The target is the head-tail joining protein from Dolichocephalovirinae.

Target sequence: MASLSKVIQRGVDTAFKAIGDIAKPGTWRQIRTTGTNAIDITGGVPIQPYTDYPLPRVVFARFKQEETDHTTITLNDQKVLFPRQDLPVEPADSDAVIDSKGRLWQVVRVMSPPADAVVICQVRAS

Starting binder: DEEEEELEFLLEFIFDEDGEDSAENARAAFRKFLQILQSFSEEIKREYRSEFEQLEILADIIFD

Structure prediction before any mutation:
């Protein structure tokens, strides 16, 4: 049944077409946690290098009320969704998302499993 | 084997790219896709549970 994964990916592509203009361009900011230049640069002041990756179709959505009840999800948190195939690196909780208006959202938790067709993150405005 | 052939046929019918030239057509195709997914066995639904959950989240956004 190797074709079901491709079928699901086709379904995801169709869903993002159905979403239309709600899906807007954004940027995934990968924070590099293994850089060694932090000590070498400015007398011990750390610098957090990052790499930006374009995301052509990003959806921000609110969490449902039942998703926030009895959980650590706050009312200010949003759900970010985009196709996994659009991101060439593994998303991490240290990363950030920049929306189409340039606002930076800190990733709180990557909710989606690594192999799934959609990346889903809990994000919070910084 | 026969289930795979039926799935492939239904997918080609539903995901005709000429019919997905608008958000309305893509919406209709996605709705039919979700209906087909509901017909799969519980073993398959369990194996792909997280992705089926993702598709439901997308459906809530589209049809809400």
């Amino acid at each position: 049944m190797a074709s079901l994964s491709k079928v699901i990916q086709r379904g995801v592509d169709t869903a993002f077409k159905a979403i239309g203009d709600i899906a807007k361009p954004g940027t995934w900011r990968q924070i590099r946690t293994t850089g060694t230049n932090a000590i070498d640069i400015t007398g011990g002041v750390p610098i957090q290098p990052y790499t930006d990756y374009p995301l052509p179709r990003v959806v921000f959505a609110r969490f449902k009320q039942e998703e926030t009840d009895h959980t650590t999800i706050t009312l200010n948190d949003q759900k970010v969704l985009f196709p996994r195939q659009d991101l060439p690196v593994e998303p991490a909780d240290s990363d950030a998302v920049i929306d189409s208006k340039g606002r930076l959202w800190q990733v709180v938790r990557v909710m989606s499993p690594p192999a799934d067709a959609v990346v889903i993150c809990q994000v919070r405005a910084s | 084997d026969e289930e795979e052939e039926e799935l492939e046929f239904l997918l080609e019918f539903i995901f005709d790219e000429d019919g997905e030239d608008s958000a309305e057509n893509a919406r209709a195709a996605f709705r039919k896709f979700l209906q087909i997914l509901q017909s799969f066995s519980e073993e398959i639904k369990r194996e792909y549970r997280s992705e089926f959950e993702q598709l439901e989240i997308l459906a809530d956004i589209i049809f809400d």

All structures and binding effects described here are computed predictions, not measurements.

## Step 1

The binder's Phe33, in helix 2, packs against target Val7 and Gly11, while its Ile57, in helix 3, grazes target Lys79, Leu81 and Ile120. Does p.Phe33Arg/p.Ile57Asp strengthen binding?

No, predicted binding gets far weaker. Arg33 hydrogen-bonds to target Thr14, and Asp57 pairs with target Lys79 but nears the like-charged Glu67. These polar contacts probably cannot repay the lost aromatic packing. Only improvements carry forward, so the starting binder remains the working design.

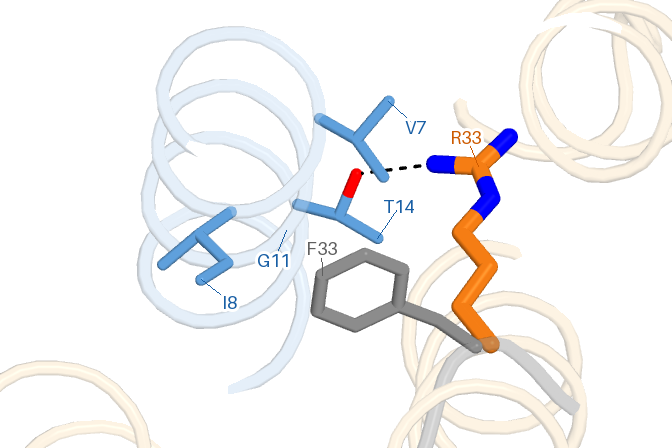
Close-up of p.Phe33Arg, old side chain gray and new orange, with target Val7, Ile8, Gly11 and Thr14 in blue. In every panel, a dashed line is a polar contact in that particular model; some don't hold up in repeat predictions, and the text doesn't count them.

## Step 2

The binder's Leu7, in helix 1, has no steady contact, and its Ala23, in helix 2, rests on target Ala18. What's the likely effect of p.Leu7Met/p.Ala23Pro?

Likely no real change. Met7 reaches target Ala2, Ser3, Leu4 and Val7, while Pro23 only brushes target Lys17 and Ala18. Packing gained and lost may cancel.

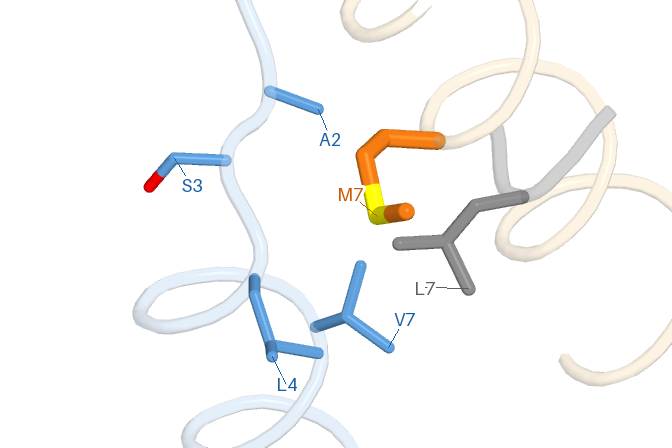
p.Leu7Met by target Ala2, Ser3, Leu4 and Val7, with the old binder laid onto the new pose.

## Step 3

In binder helix 3, Glu51 touches target Ile8 and Asp116, Gln54 touches Asp116, Val118 and Ile120, and Ile62 touches Ala15, Ala18 and Ile19. Would p.Glu51Lys/p.Gln54Gly/p.Ile62Tyr outcompete the working design?

No, it is predicted to lose badly, with no reliable placement on the target. Glycine may loosen the helix, and tyrosine may crowd a snug site.

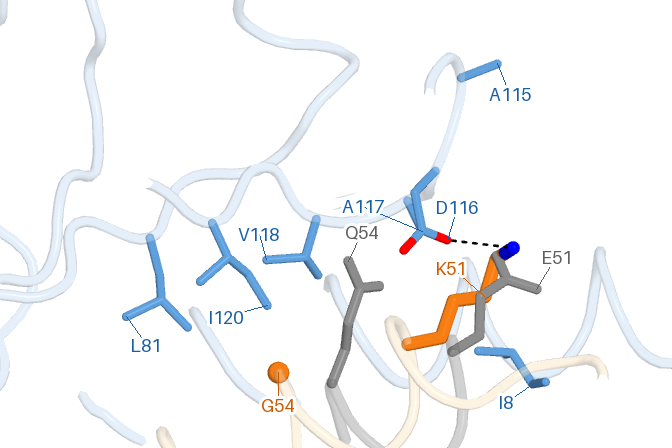
p.Glu51Lys/p.Gln54Gly with target Ile8, Asp116, Val118 and Ile120.

## Step 4

The binder's Leu7 lacks steady contacts, its loop residue Glu20 bonds with target Thr14 and Lys17, and its Phe30 covers target Gly11 and Ala15. Does p.Leu7Gln/p.Glu20Phe/p.Phe30His strengthen binding?

No, modelled binding falls sharply. Phe20 still touches target Thr14 but forfeits the hydrogen bond and salt bridge. His30 bonds to that threonine but leaves target Gly11. Polar and oily groups seem to have traded places unfavorably.

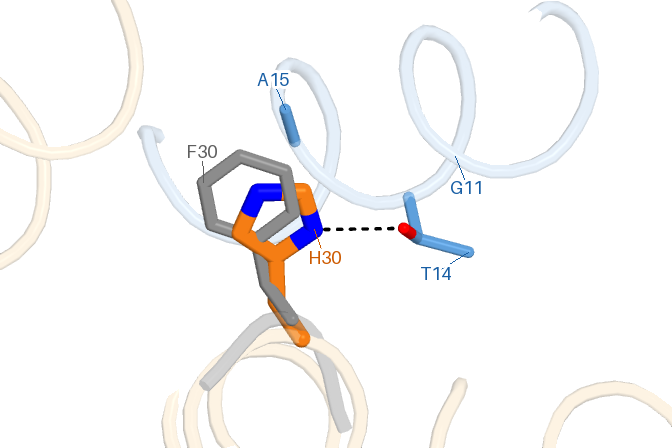
p.Phe30His with target Gly11, Thr14 and Ala15.

## Step 5

The binder's Glu3 has no steady partner, its Phe15 lies on target Arg10, Gly11 and Thr14, and its Tyr48 on target Leu4 and Ile8. What's the likely effect of p.Glu3Gly/p.Phe15Asn/p.Tyr48Asp?

Likely a large loss in binding, and no dependable complex emerges. Short polar side chains presumably cannot replace the rings covering the target's helix.

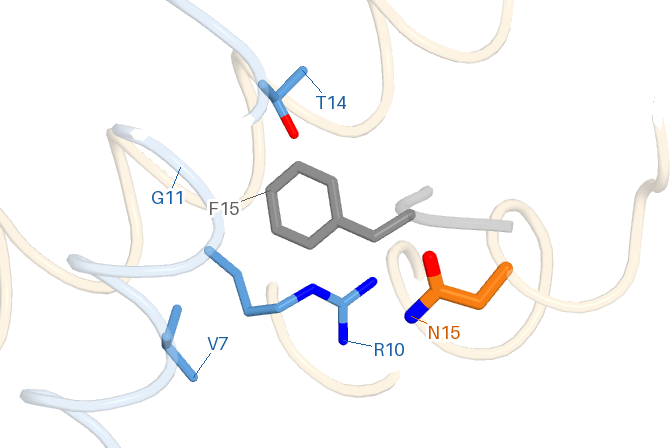
p.Phe15Asn, laid onto the earlier pose, with target Val7, Arg10, Gly11 and Thr14.

## Step 6

The binder's Gln54 hydrogen-bonds to the backbone of target Val118, and its Ile61 packs against target Ile19 and Leu81. Would p.Gln54Leu/p.Ile61Leu outcompete the working design?

Plausibly not; the predictions look evenly matched. Leu54 nestles against target Phe16, Leu81 and Val118, while Leu61 keeps only target Ile19. Hydrophobic packing may compensate for the missing hydrogen bond.

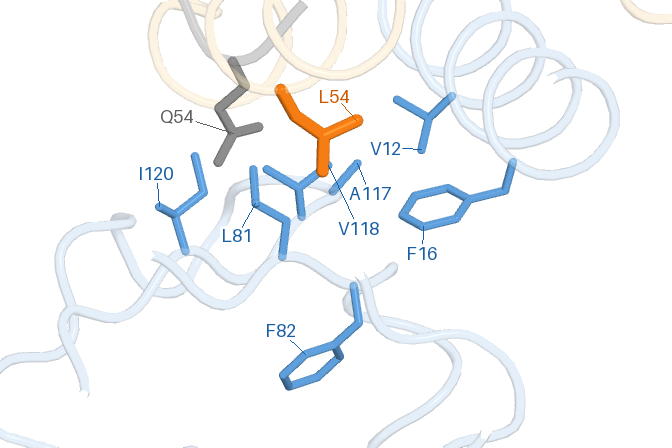
p.Gln54Leu with target Phe16, Leu81, Val118 and Ile120.

## Step 7

The binder's Phe15 lies along target Arg10, Gly11 and Thr14, its Ala26 meets target Lys17 and Ala18, and its Leu58 meets target Ala15 and Phe16. Does p.Phe15Tyr/p.Ala26Asn/p.Leu58Phe strengthen binding?

No, computed binding gets much weaker. Tyr15 retains only target Arg10, adding a hydrogen bond, and Asn26 keeps alanine's partners. Phe58 reaches further, to target Ile19, Leu81 and Val118, but binder Ile61 loses that isoleucine. The extra bulk may displace its neighbors.

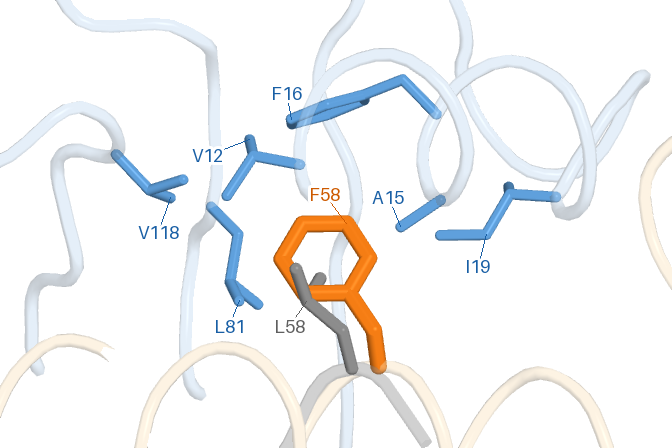
p.Leu58Phe with target Ala15, Phe16, Ile19, Leu81 and Val118.

## Step 8

The binder's Leu11 touches target Val7. Its Glu51 packs on target Ile8 and hydrogen-bonds to the Ala117 backbone, but lies near the like-charged Asp116. What's the likely effect of p.Leu11Phe/p.Glu51Gly?

Likely little change. Phe11 keeps target Val7, and Gly51 hardly touches anything. Binder Phe52 and Leu55 now cover target Ile8, which, with less repulsion, may offset the missing side chain.

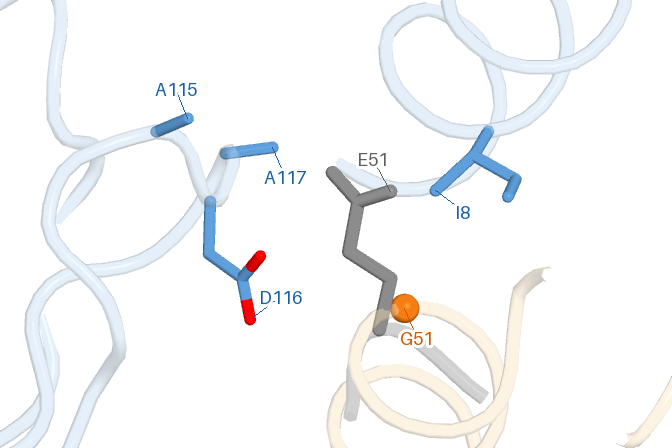
p.Glu51Gly with target Ile8, Asp116 and Ala117.

## Step 9

In binder helix 1, Glu3 makes no lasting contact, and Phe15 covers target Arg10, Gly11 and Thr14. Would p.Glu3Asp/p.Phe15Leu outcompete the working design?

Yes, it is predicted to, and it becomes the working design. Asp3 remains unengaged and Leu15 keeps the same partners, so contacts do not explain the gain. Leucine may simply fit this surface more easily.

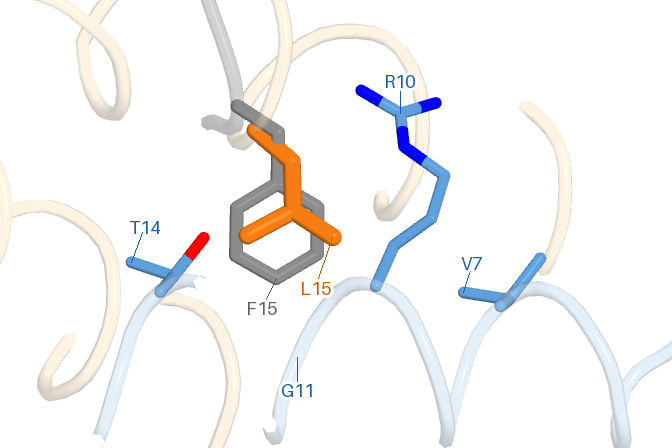
p.Phe15Leu with target Val7, Arg10, Gly11 and Thr14.

## Step 10

The binder's Ala23 now only skims target Lys17 and Ala18. Its Ser50 touches target Pro113 and hydrogen-bonds to Asp116. Does p.Ala23Phe/p.Ser50His strengthen binding?

No, predicted binding weakens. Phe23 gains packing on target Ala18 and Gly20, but His50 scarcely meets serine's former partners, and binder Glu51 loses its bond to target Ala117. Histidine may be too large beside this target loop.

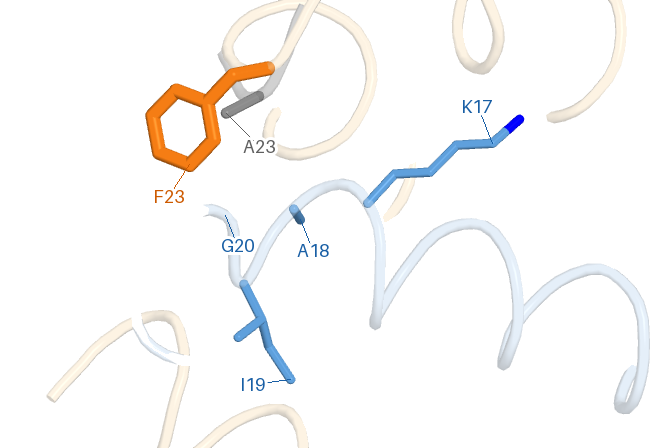
p.Ala23Phe with target Lys17, Ala18, Ile19 and Gly20.

## Step 11

The binder's Phe9 has no steady contact, its Leu58 sits on target Ala15 and Phe16, and its Ile62 on target Ala15, Ala18 and Ile19. What's the likely effect of p.Phe9Met/p.Leu58Lys/p.Ile62Ser?

Likely a steep loss in binding, with no trustworthy pose. A charge and a small hydroxyl group probably suit this oily patch poorly.

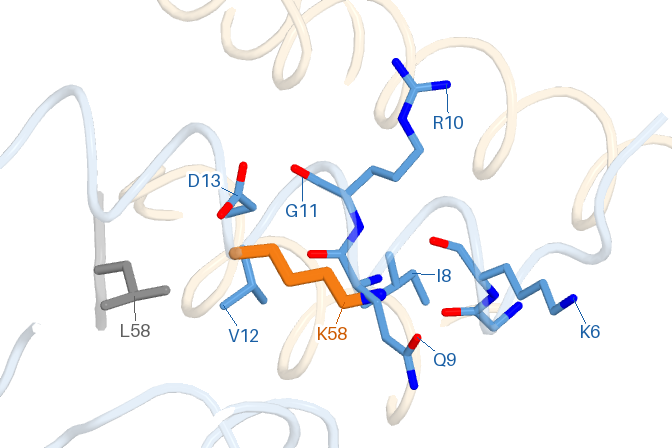
p.Leu58Lys, laid onto the earlier pose, with target Ile8, Gly11 and Val12.

## Step 12

The binder's Glu5 has no steady partner, its Phe30 rests on target Gly11 and Ala15, and its Glu51 meets target Ile8, Asp116 and Ala117. Would p.Glu5Asp/p.Phe30Leu/p.Glu51Val outcompete the working design?

No, it is expected to lose heavily, and its placement is uncertain. Since glycine is tolerated at binder position 51 in step 8, losing glutamate seems an insufficient explanation. Valine's branching or the missing ring at position 30 could matter.

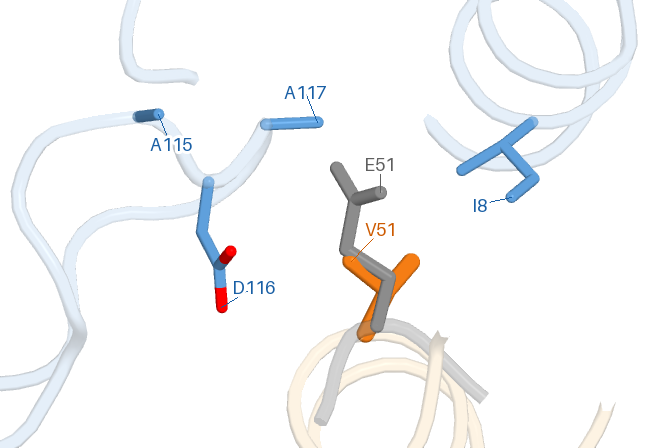
p.Glu51Val with target Ile8, Asp116 and Ala117.

## Step 13

The binder's Asp18 lacks steady contacts, its Ala23 skims target Lys17 and Ala18, and its Ile57 grazes target Leu81 and Ile120. Does p.Asp18Ser/p.Ala23Pro/p.Ile57Glu strengthen binding?

Yes, predicted binding strengthens, and all three substitutions join the working design. Ser18 and Pro23 add no contacts. Glu57 packs against target Lys79 and forms a salt bridge with it, despite the nearby Glu67. This is a plausible source of the gain, though not an isolated one. Asp57 makes the same bridge in step 1, where Arg33 may outweigh it.

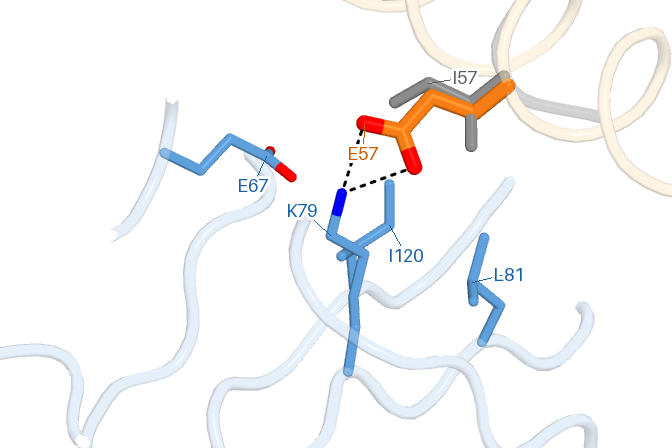
p.Ile57Glu with target Glu67, Lys79, Leu81 and Ile120.

## Step 14

The binder's Leu11 packs against target Val7, and its loop residue Phe40 against target Leu4. What's the likely effect of p.Leu11Gln/p.Phe40Trp?

Likely a loss in binding. Trp40 keeps target Leu4, but Gln11 lets go of target Val7, and binder Glu8, Glu12 and Leu15 also shed contacts. The binder's first helix appears to sit less snugly.

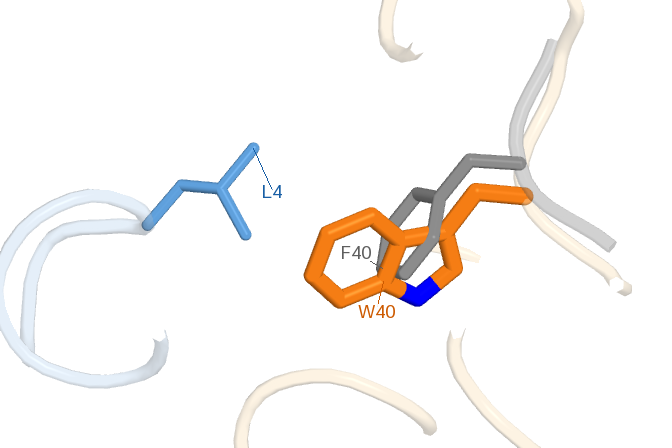
p.Phe40Trp with target Leu4.

## Step 15

The binder's Arg27 brushes target Ala18, its Phe40 touches target Leu4, and its Glu51 lies near target Asp116. Would p.Arg27Lys/p.Phe40Trp/p.Glu51Gln outcompete the working design?

No, the prediction has it losing. All three keep their partners, and Gln51 removes a charge repulsion, so the contacts leave the loss unexplained.

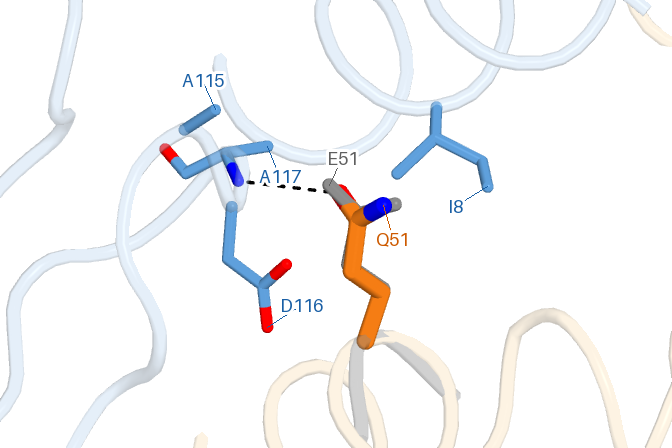
p.Glu51Gln with target Ile8, Ala115, Asp116 and Ala117.

## Step 16

The binder's Glu12 packs against target Val7, its Phe40 against target Leu4, and its Glu51 against target Ile8 and Asp116. Does p.Glu12Ala/p.Phe40Trp/p.Glu51Gln strengthen binding?

No, modelled binding gets weaker. Ala12 leaves target Val7, while Trp40 and Gln51 keep their partners. Every variant carrying Trp40 fares worse, suggesting excess bulk, although it is never tested alone.

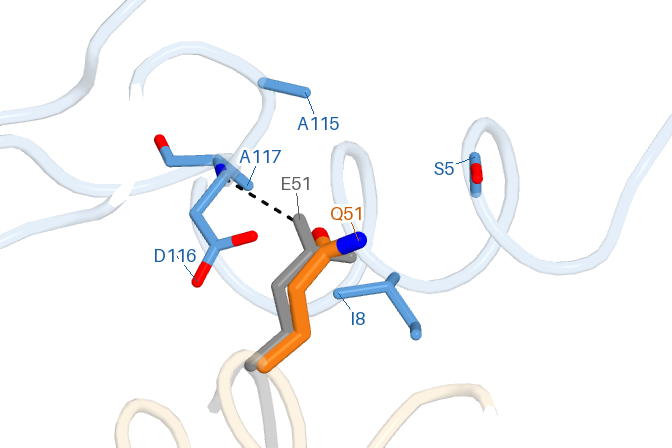
p.Glu51Gln with target Ser5, Ile8, Asp116 and Ala117.

## Step 17

The binder's Pro23 skims target Lys17 and Ala18, its Phe30 covers target Ala15, and its Ile62 meets target Ala15, Ala18 and Ile19. What's the likely effect of p.Pro23Trp/p.Phe30Trp/p.Ile62Leu?

Likely a large loss in binding. Trp23 makes little contact, Trp30 adds target Gly11, and Leu62 loses target Ala15. Binder Leu11 and Glu12 slip off target Val7, suggesting that the larger rings shift the fit.

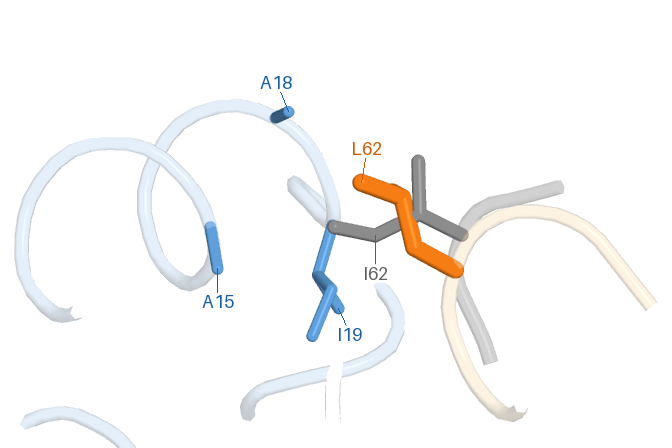
p.Ile62Leu with target Ala15, Ala18 and Ile19.

## Step 18

In binder helix 3, Glu47 grazes target Met1, Glu51 meets target Ile8, Asp116 and Ala117, and Leu58 packs against target Val12, Ala15 and Phe16. Would p.Glu47Val/p.Glu51Ile/p.Leu58Asn outcompete the working design?

No, it is predicted to fall far behind, without a credible pose. Asparagine probably suits leucine's hydrophobic site poorly, and the branched valine and isoleucine may destabilize the helix.

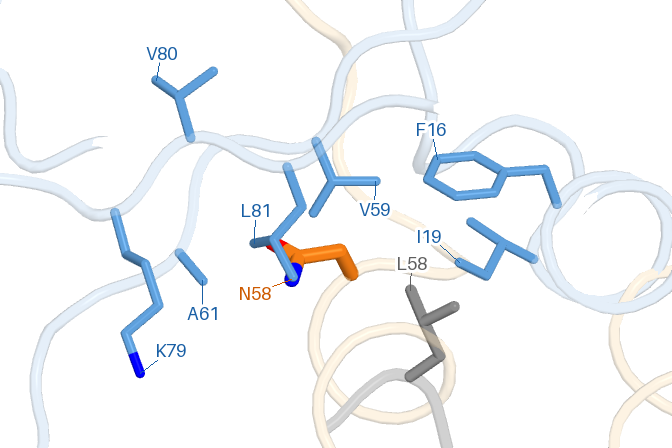
p.Leu58Asn, laid onto the earlier pose, with target Phe16, Ile19 and Leu81.

## What the target wants

The best design comes from step 13. It carries p.Glu3Asp/p.Phe15Leu/p.Asp18Ser/p.Ala23Pro/p.Ile57Glu and is predicted to bind better than the starting binder, with a confidently modelled interface.

Final binder: DEDEEELEFLLEFILDESGEDSPENARAAFRKFLQILQSFSEEIKREYRSEFEQLEELADIIFD

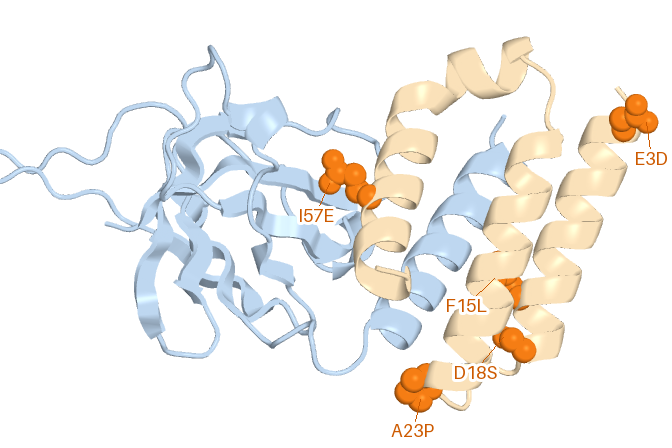
The final complex, target pale blue and binder pale orange, with side chains that differ from the start as orange spheres.

The predictions favor well-fitted hydrophobic cover along the target's helical face, from Leu4 to Ile19. The binder supplies it with aromatic rings at positions 30, 33, 40 and 48, leucines at 11, 15 and 58, and isoleucines at 61 and 62.

Around this core, the favored design places acidic binder residues opposite basic target ones: Asp16 with Arg10, Glu20 with Lys17, Glu57 with Lys79, and Asp60 with Lys64. Binder Ser50, Glu51 and Gln54 hydrogen-bond to the target's Asp116 to Val118 stretch, though positions 51 and 54 tolerate some alternatives.

The predictions disfavor polar or charged replacements in the core, and larger side chains at binder positions 30, 40, 50 and 58. Because substitutions always come in groups, each of these preferences is an inference.